# Reshaping a minibinder against a TetR/AcrR regulator

Our target is a TetR/AcrR family transcriptional regulator from Aliivibrio.

Target sequence: MKAPKKISKKEVILLAAKDAFRKNGVDKTSMDTLAALANVSKSTVYNYFSSKEELVIELLGDLWRESMEHAENNISNKGDIKTQLEHLLLSEINLVTSEEYLNLSKVSIGYFLYRSGGDREKECLQNMLKKETVLLRWLQKMIDSKQLFIENKYHAECQLQSLICNPAYWCQAIGIKPLLTDNEKLQLAKRTADLFLSYYQKPNSSECLN

Starting binder: SDDESDEERAERIERIKKELTEMIEIAKAKLKEARKNGDSDAEIRFLEWILMQLQGMYSAAEAA

Predicted complex (target, then binder):
């Protein structure tokens, strides 16, 4: 039996930031407060993160990675193509409807629009975007096995993301609608999968399209 | 909120649309510059992701 891994100072700071940002928001949380909560010196915090916005970006990357790993680990156990797609979509819906994602994504967008990031911020971005999404890899597998007939997998992924984010994320991000209920999330995943598969499970022909 | 008047809601939505318009223009300019300078694929894709989110939020505000 392995002993539990000791949590690094970087991880302790990230946990403190996650908790503080959830409770009080990013705006009301200072680097001094984070140092106190993590029981480390202010200089120790600055050794790892030059700003609280870097902490936000790191936490967003962690949230994204956890969601991707969960979805990928479970996909092979979900039966037919429809069930697999529903599960992937539900995983993405759960991510983008979480309050933590809403808060972190908004701060990240503002930060990158108005500032040039440093090398650590660029590294975090590359780690977050380095790998293909689970959805894109799944689409490629379905193309390769001739279960889906897609000319442009990036366009198909964009279609899926738009169908999800319109009802689940964009309205909530600007504060004009409440978060979806669990039943609404499930129905969105099912309807989106049905619509997508109805189009892509059949071979397309230019003669048929005209 | 539940206590927000129709007029207060409309004013808030107009502020949101104005902010989003400014942010969209900034994102477009950054993306154009990143492509011109040959910035990394990751940086370009992140800017494209940002632009997509801002345009989606604007569309949601327009429909409200």
């Amino acid at each position: 039996m392995k002993a539990p891994k000791k949590i690094s100072k970087k991880e302790v700071i990230l946990l403190a930031a996650k908790d503080a940002f959830r409770k009080n928001g990013v705006d009301k949380t200072s680097m001094d407060t984070l140092a106190a909560l993590a029981n480390v010196s202010k200089s120790t915090v600055y050794n790892y993160f030059s700003s609280k916005e870097e902490l936000v970006i790191e936490l967003l990357g962690d949230l994204w990675r956890e969601s991707m790993e969960h979805a990928e680990n479970n996909i092979s156990n979900k039966g037919d193509i429809k069930t697999q797609l529903e599960h992937l979509l539900l995983s993405e819906i759960n991510l983008v409807t979480s309050e933590e994602y809403l808060n972190l994504s908004k701060v990240s967008i503002g930060y990158f629009l108005y500032r040039s990031g440093g090398d650590r911020e660029k590294e975090c971005l590359q780690n977050m975007l380095k790998k293909e999404t689970v959805l894109l890899r799944w689409l490629q597998k379905m193309i390769d096995s001739k279960q889906l007939f897609i000319e442009n997998k990036y366009h198909a992924e964009c279609q899926l993301q738009s169908l999800i984010c319109n009802p689940a994320y964009w309205c909530q991000a600007i504060g004009i609608k409440p978060l979806l209920t669990d039943n609404e999330k499930l129905q969105l995943a099912k309807r989106t999968a049905d619509l997508f598969l109805s189009y892509y499970q059949k071979p397309n022909s230019s003669e048929c399209l005209n | 909120s539940d206590d927000e008047s129709d007029e207060e809601r409309a004013e808030r939505i107009e502020r949101i649309k104005k902010e989003l318009t400014e942010m969209i223009e900034i994102a477009k300019a950054k993306l154009k510059e990143a492509r011109k300078n040959g910035d990394s694929d990751a940086e370009i894709r992140f800017l494209e992701w940002i632009l997509m989110q801002l345009q989606g939020m604007y569309s949601a505000a327009e429909a409200a």

Every structure here, and every verdict on whether binding rises, falls or holds, comes from computation rather than measurement.

## Trial 1

We begin with M23->A + K30->F + A42->G + F46->M. On the binder's first helix, M23 and K30 rest against target L113. On its second, A42 meets target Q126, and F46 lies against target F112, L125, M128 and L129.

When these swaps enter the template, our best design so far, predicted binding holds about steady. The first three positions now only graze the target, but M46 keeps most of the phenylalanine's partners, and binder W49 picks up target L129. Gains may offset losses. We keep the starting template.

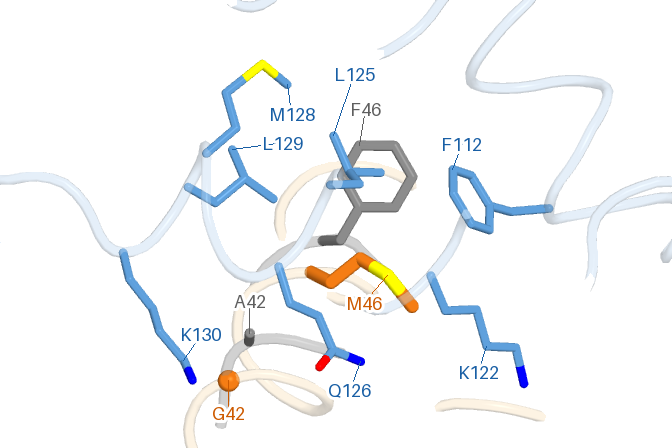
F46->M and A42->G near target F112, L125, Q126 and L129, with old side chains gray, new ones orange and target residues blue. Throughout, dashed lines are the polar contacts of just the one model drawn; the description keeps to bonds found in a majority of the models.

## Trial 2

Next comes L20->A + R45->V + F46->K + A60->Q. Binder L20 and R45 brush target I174 and L129, respectively. F46 occupies its hydrophobic patch, and A60 nestles against target W170 and C171.

This variant's predicted binding trails the template's by far, with no reliable docking arrangement. A charged lysine among greasy residues could be costly, as could crowding at position 60. We discard it.

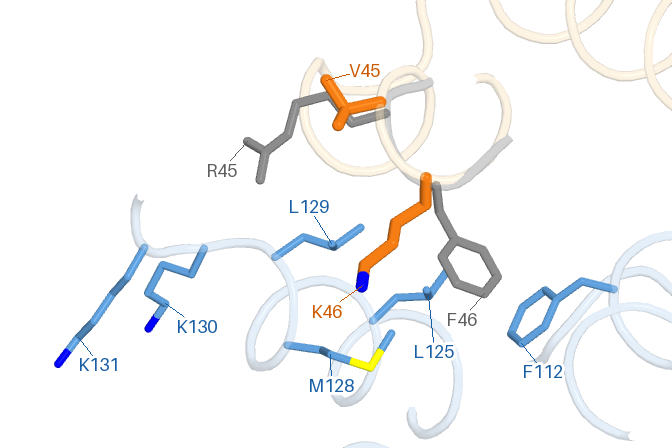
F46->K and R45->V, superimposed on the earlier pose, beside target F112, L125, M128 and L129.

## Trial 3

Now consider R12->L + A27->I + G56->V. Binder R12 hydrogen-bonds to the backbone of target G175, while A27 and G56 skim target L113 and W170, respectively.

Following these swaps, the modelled complex shows severely impaired binding and no dependable pose, so we move on. Leucine's side chain cannot make arginine's hydrogen bond, and the other swaps add branched bulk where room may be scarce.

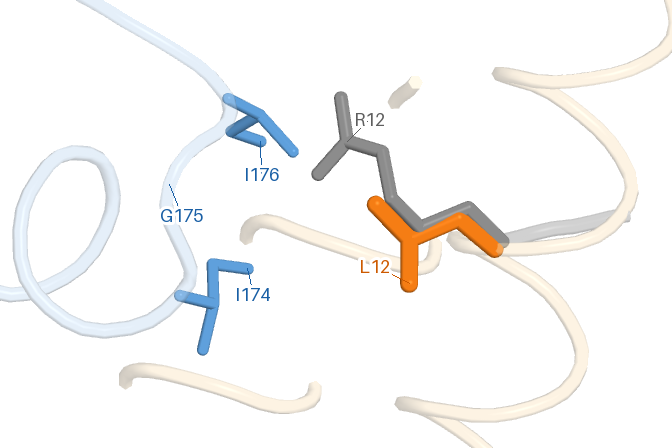
R12->L, overlaid on the earlier pose, near target I174, G175 and I176.

## Trial 4

Here is a lone swap, M57->L. This methionine, on the binder's second helix, sits against target Y169, W170, A173 and I174.

All told, the variant is predicted to bind far more weakly, and its placement is uncertain. Leucine is hydrophobic too, so greasiness alone seems insufficient. The site may need methionine's slender, flexible shape. M57 stays.

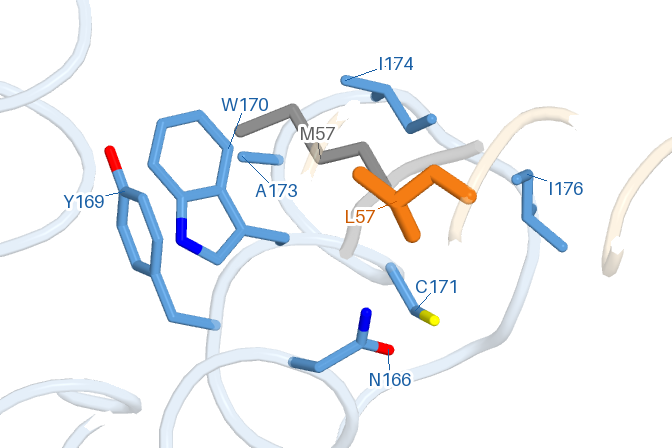
M57->L among target Y169, W170, A173 and I174.

## Trial 5

Take R12->F + K30->N + F46->V + G56->I. In the template, R12 bonds to target G175, K30 leans on target L113, F46 covers the target's F112 patch, and G56 grazes target W170.

Relative to the template, this variant is expected to bind much worse, with no trustworthy pose, and we drop it. As in trial 3, it removes the arginine and enlarges the glycine, though we cannot separate their effects.

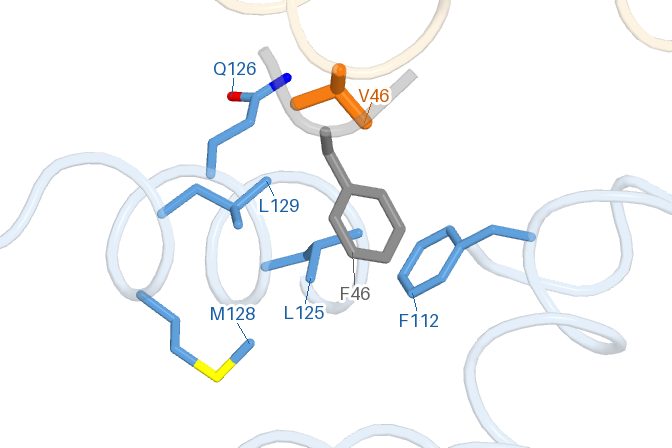
F46->V beside target F112, L125, M128 and L129.

## Trial 6

We turn to R45->Y + F46->W + A61->P, all on the binder's second helix. R45 skims target L129, F46 presses on that residue and its neighbors, and A61 lightly touches target I174 and I176.

Predicted binding is sharply down, no convincing complex emerges, and the template stands. Proline could disrupt the helix end, or the large rings could crowd the interface.

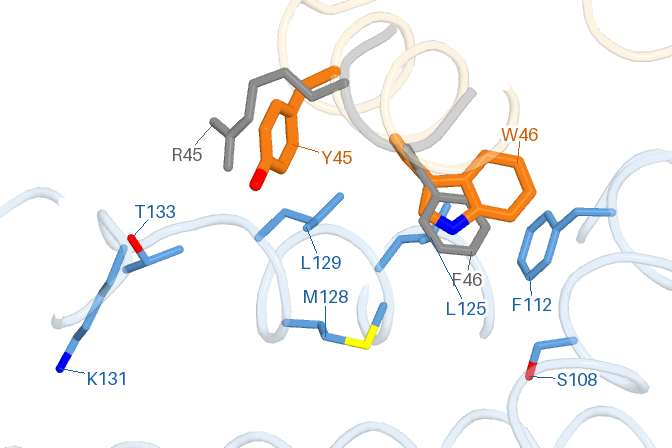
F46->W and R45->Y, laid over the earlier pose, near target F112, L125, M128 and L129.

## Trial 7

Next is L20->F + R45->I + L54->F + A64->Q. Binder L54 sits against target I109 and L113. L20, R45 and the terminal A64 only brush target I174, L129 and I176, respectively.

When these swaps go in, predicted binding declines steeply and the docking becomes unreliable. Perhaps the phenylalanines outgrow spaces that fit leucine. We keep none of them.

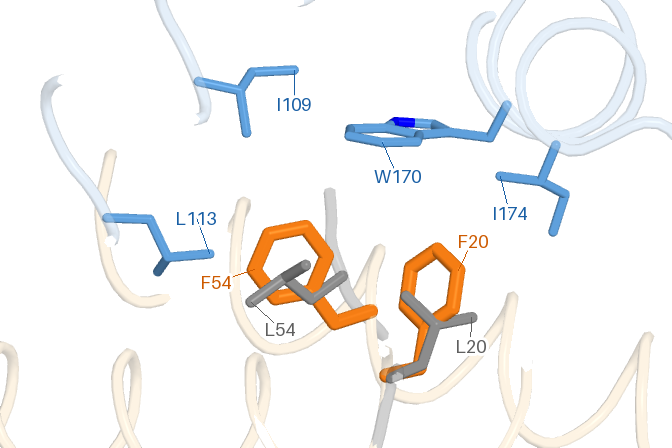
L54->F and L20->F with target I109, L113, W170 and I174.

## Trial 8

Now we try R12->L + F46->N + Q53->Y. R12 and F46 hold their contacts with target G175 and the F112 patch. Binder Q53 touches target I109 and hydrogen-bonds to target W170.

Computed binding falls far short of the template's, without a credible pose, so the set is rejected. It puts both hydrogen bonds at risk and brings a polar amide to a hydrophobic surface; any of these could matter.

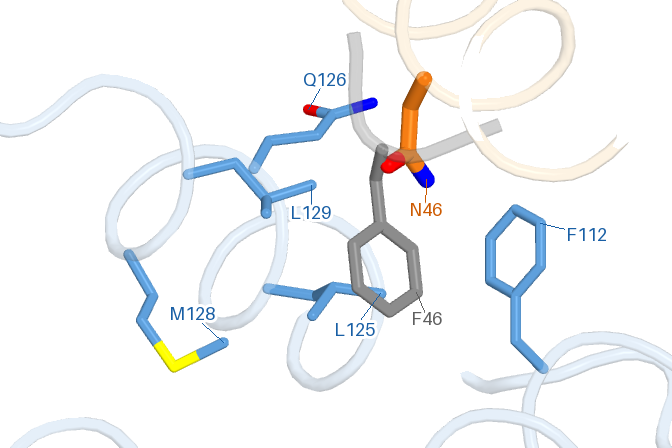
F46->N facing target F112, L125, M128 and L129.

## Trial 9

Consider A42->Q + R45->E + A60->L. Binder A42 contacts target Q126, R45 grazes target L129, and A60 tucks against target W170 and C171.

Following these swaps, the complex shows greatly impaired predicted binding and no settled geometry. Both alanines may sit too close to the target to grow, though the charge reversal could also contribute. The template is unchanged.

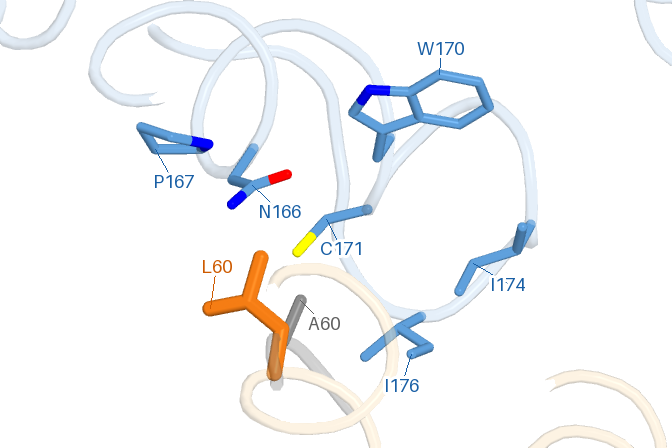
A60->L near target N166, W170, C171 and I174.

## Trial 10

With M57->Q, we revisit the binder methionine cradled by target Y169, W170, A173 and I174.

All told, this variant is expected to bind much more weakly, and it cannot be placed with confidence. Glutamine has similar reach but a polar tip. Together with trial 4, this suggests the site needs both methionine's shape and its hydrophobicity, so we retain it.

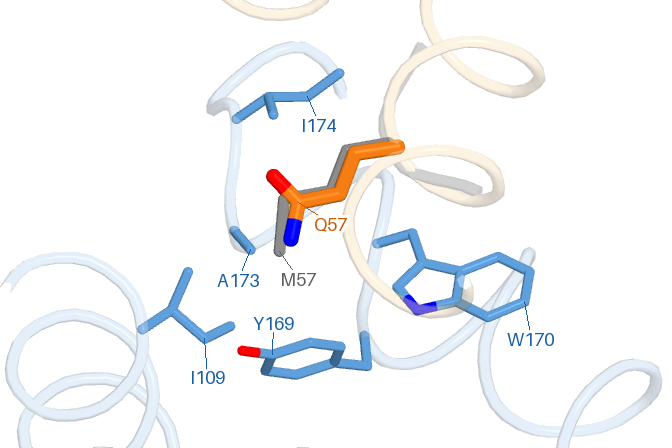
M57->Q surrounded by target Y169, W170, A173 and I174.

## Trial 11

Our next swap is Q53->N, shortening the binder side chain that touches target I109 and hydrogen-bonds to target W170.

Relative to the template, it is predicted to bind better. Asparagine keeps the hydrogen bond while easing off I109. The contacts don't explain the gain, though a shorter amide may sacrifice less flexibility to make the same bond. This becomes the template.

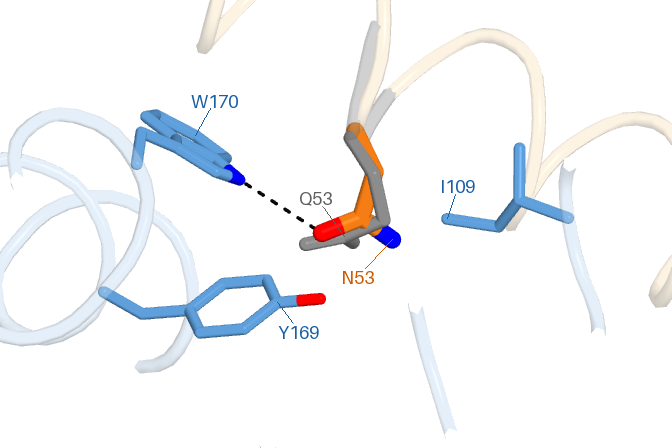
Q53->N beside target I109, Y169 and W170.

## Trial 12

Now comes R9->F + N37->A + R45->T + M52->F. Binder R9 skims target I176, N37 has no lasting target contact, and R45 brushes target L129. M52, in this template, only grazes target C158, S162 and W170.

Predicted binding goes up, and we carry the whole set forward. F9 now rests on target I176, and F52 settles against target C158, Q161, S162 and W170. Contacts at 37 and 45 hardly change. The rings plausibly help by covering underused surface, although neither is tested alone.

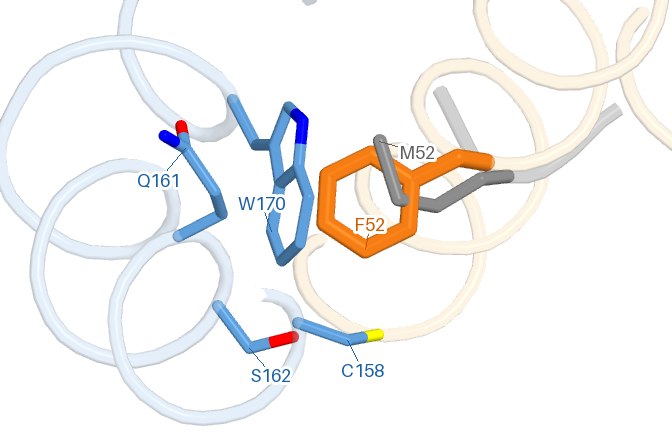
M52->F with target C158, Q161, S162 and W170.

## Trial 13

We try L20->F + K30->L + D41->E + I50->V. Binder L20 and D41 lightly touch target I174 and K131, respectively. K30 meets target L113, and I50 lies against target I109, F112 and L113.

When these enter the template, modelled binding drops heavily, leaving no reliable pose. L20->F also appears in trial 7, making it a suspect, but nothing isolates it. We set the variant aside.

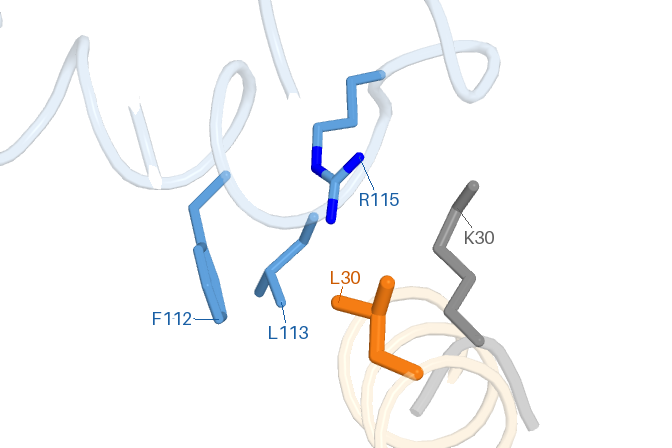
K30->L near target F112, L113 and R115.

## Trial 14

Take I13->V + F46->A + I50->V, all reductions in size. Binder I13 grazes target I176, F46 spans target F112, L125, M128 and L129, and I50 meets target I109, F112 and L113.

This variant's predicted binding surpasses the template's, and we adopt it. V13 still skims I176, A46 keeps only F112, and V50 keeps I109 and L113. Some contacts fade elsewhere, but binder K30 gains a hydrogen bond to target L113's backbone, while binder A42 and T45 engage target K122 and Q126, respectively. Less bulk may let the second helix seat closer. Notice that I50->V also appears in trial 13, so its company matters.

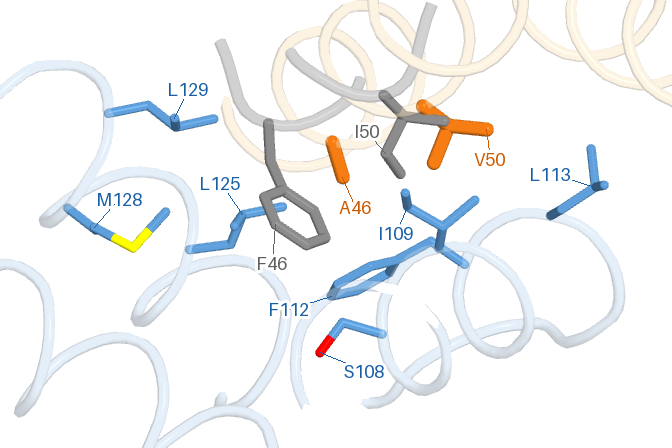
F46->A and I50->V beside target I109, F112, L113 and L125.

## Trial 15

Consider A46->Y + N53->K + A60->M. Binder A46 touches target F112, N53 now contacts target I109 besides bonding to target W170, and A60 abuts target W170 and C171.

Following these swaps, predicted binding is badly impaired, with no dependable pose. All three add bulk, and lysine replaces the hydrogen-bonding amide with a charge, so crowding or a lost bond could be responsible. We keep the template.

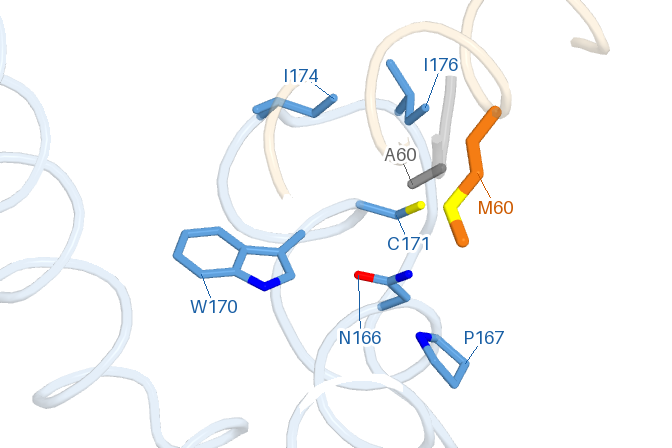
A60->M near target N166, W170, C171 and I174.

## What this target wants

The best design comes from trial 14 and combines R9->F + I13->V + N37->A + R45->T + F46->A + I50->V + M52->F + Q53->N. It has a confidently modelled interface and is predicted to bind far better than the start.

Final binder: SDDESDEEFAERVERIKKELTEMIEIAKAKLKEARKAGDSDAEITALEWVLFNLQGMYSAAEAA

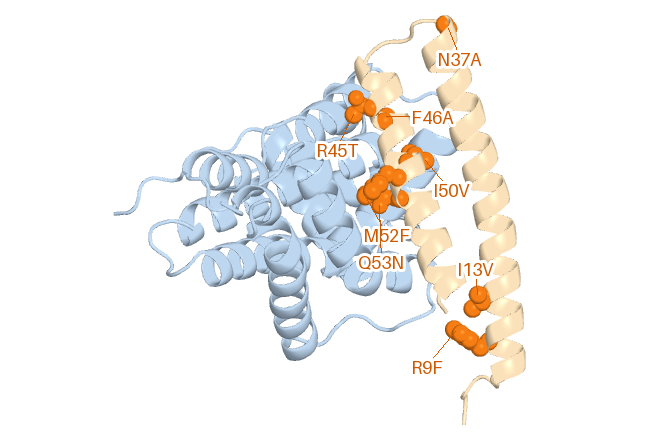
The whole final complex, with the target pale blue, the binder pale orange and side chains that differ from the start as orange spheres.

The predictions favor a closely fitted second helix. Around target W170, single swaps give the clearest evidence: methionine at binder position 57 and a short hydrogen-bonding amide at 53. Grouped swaps support a phenylalanine at 52 and keeping alanine at 60.

Further along, the favored design sets binder W49, V50 and L54 on the target's hydrophobic surface around I109 and L113. Position 46 needs no ring: methionine is tolerated and alanine appears in the best design. Nearby, binder A42 and T45 meet target Q126, and binder E43 forms a salt bridge with target K122.

On the first helix, the predictions favor hydrophobic F9 and I16 against target I176 and I174, and M23 and I26 against target L113. Binder R12 and K30 supply hydrogen bonds to the target's backbone.

They argue against leucine or glutamine at 57. More tentatively, since these swaps come only in groups, they discourage enlarging 56 or 60, replacing R12 or L20, and putting long or bulky residues at 53.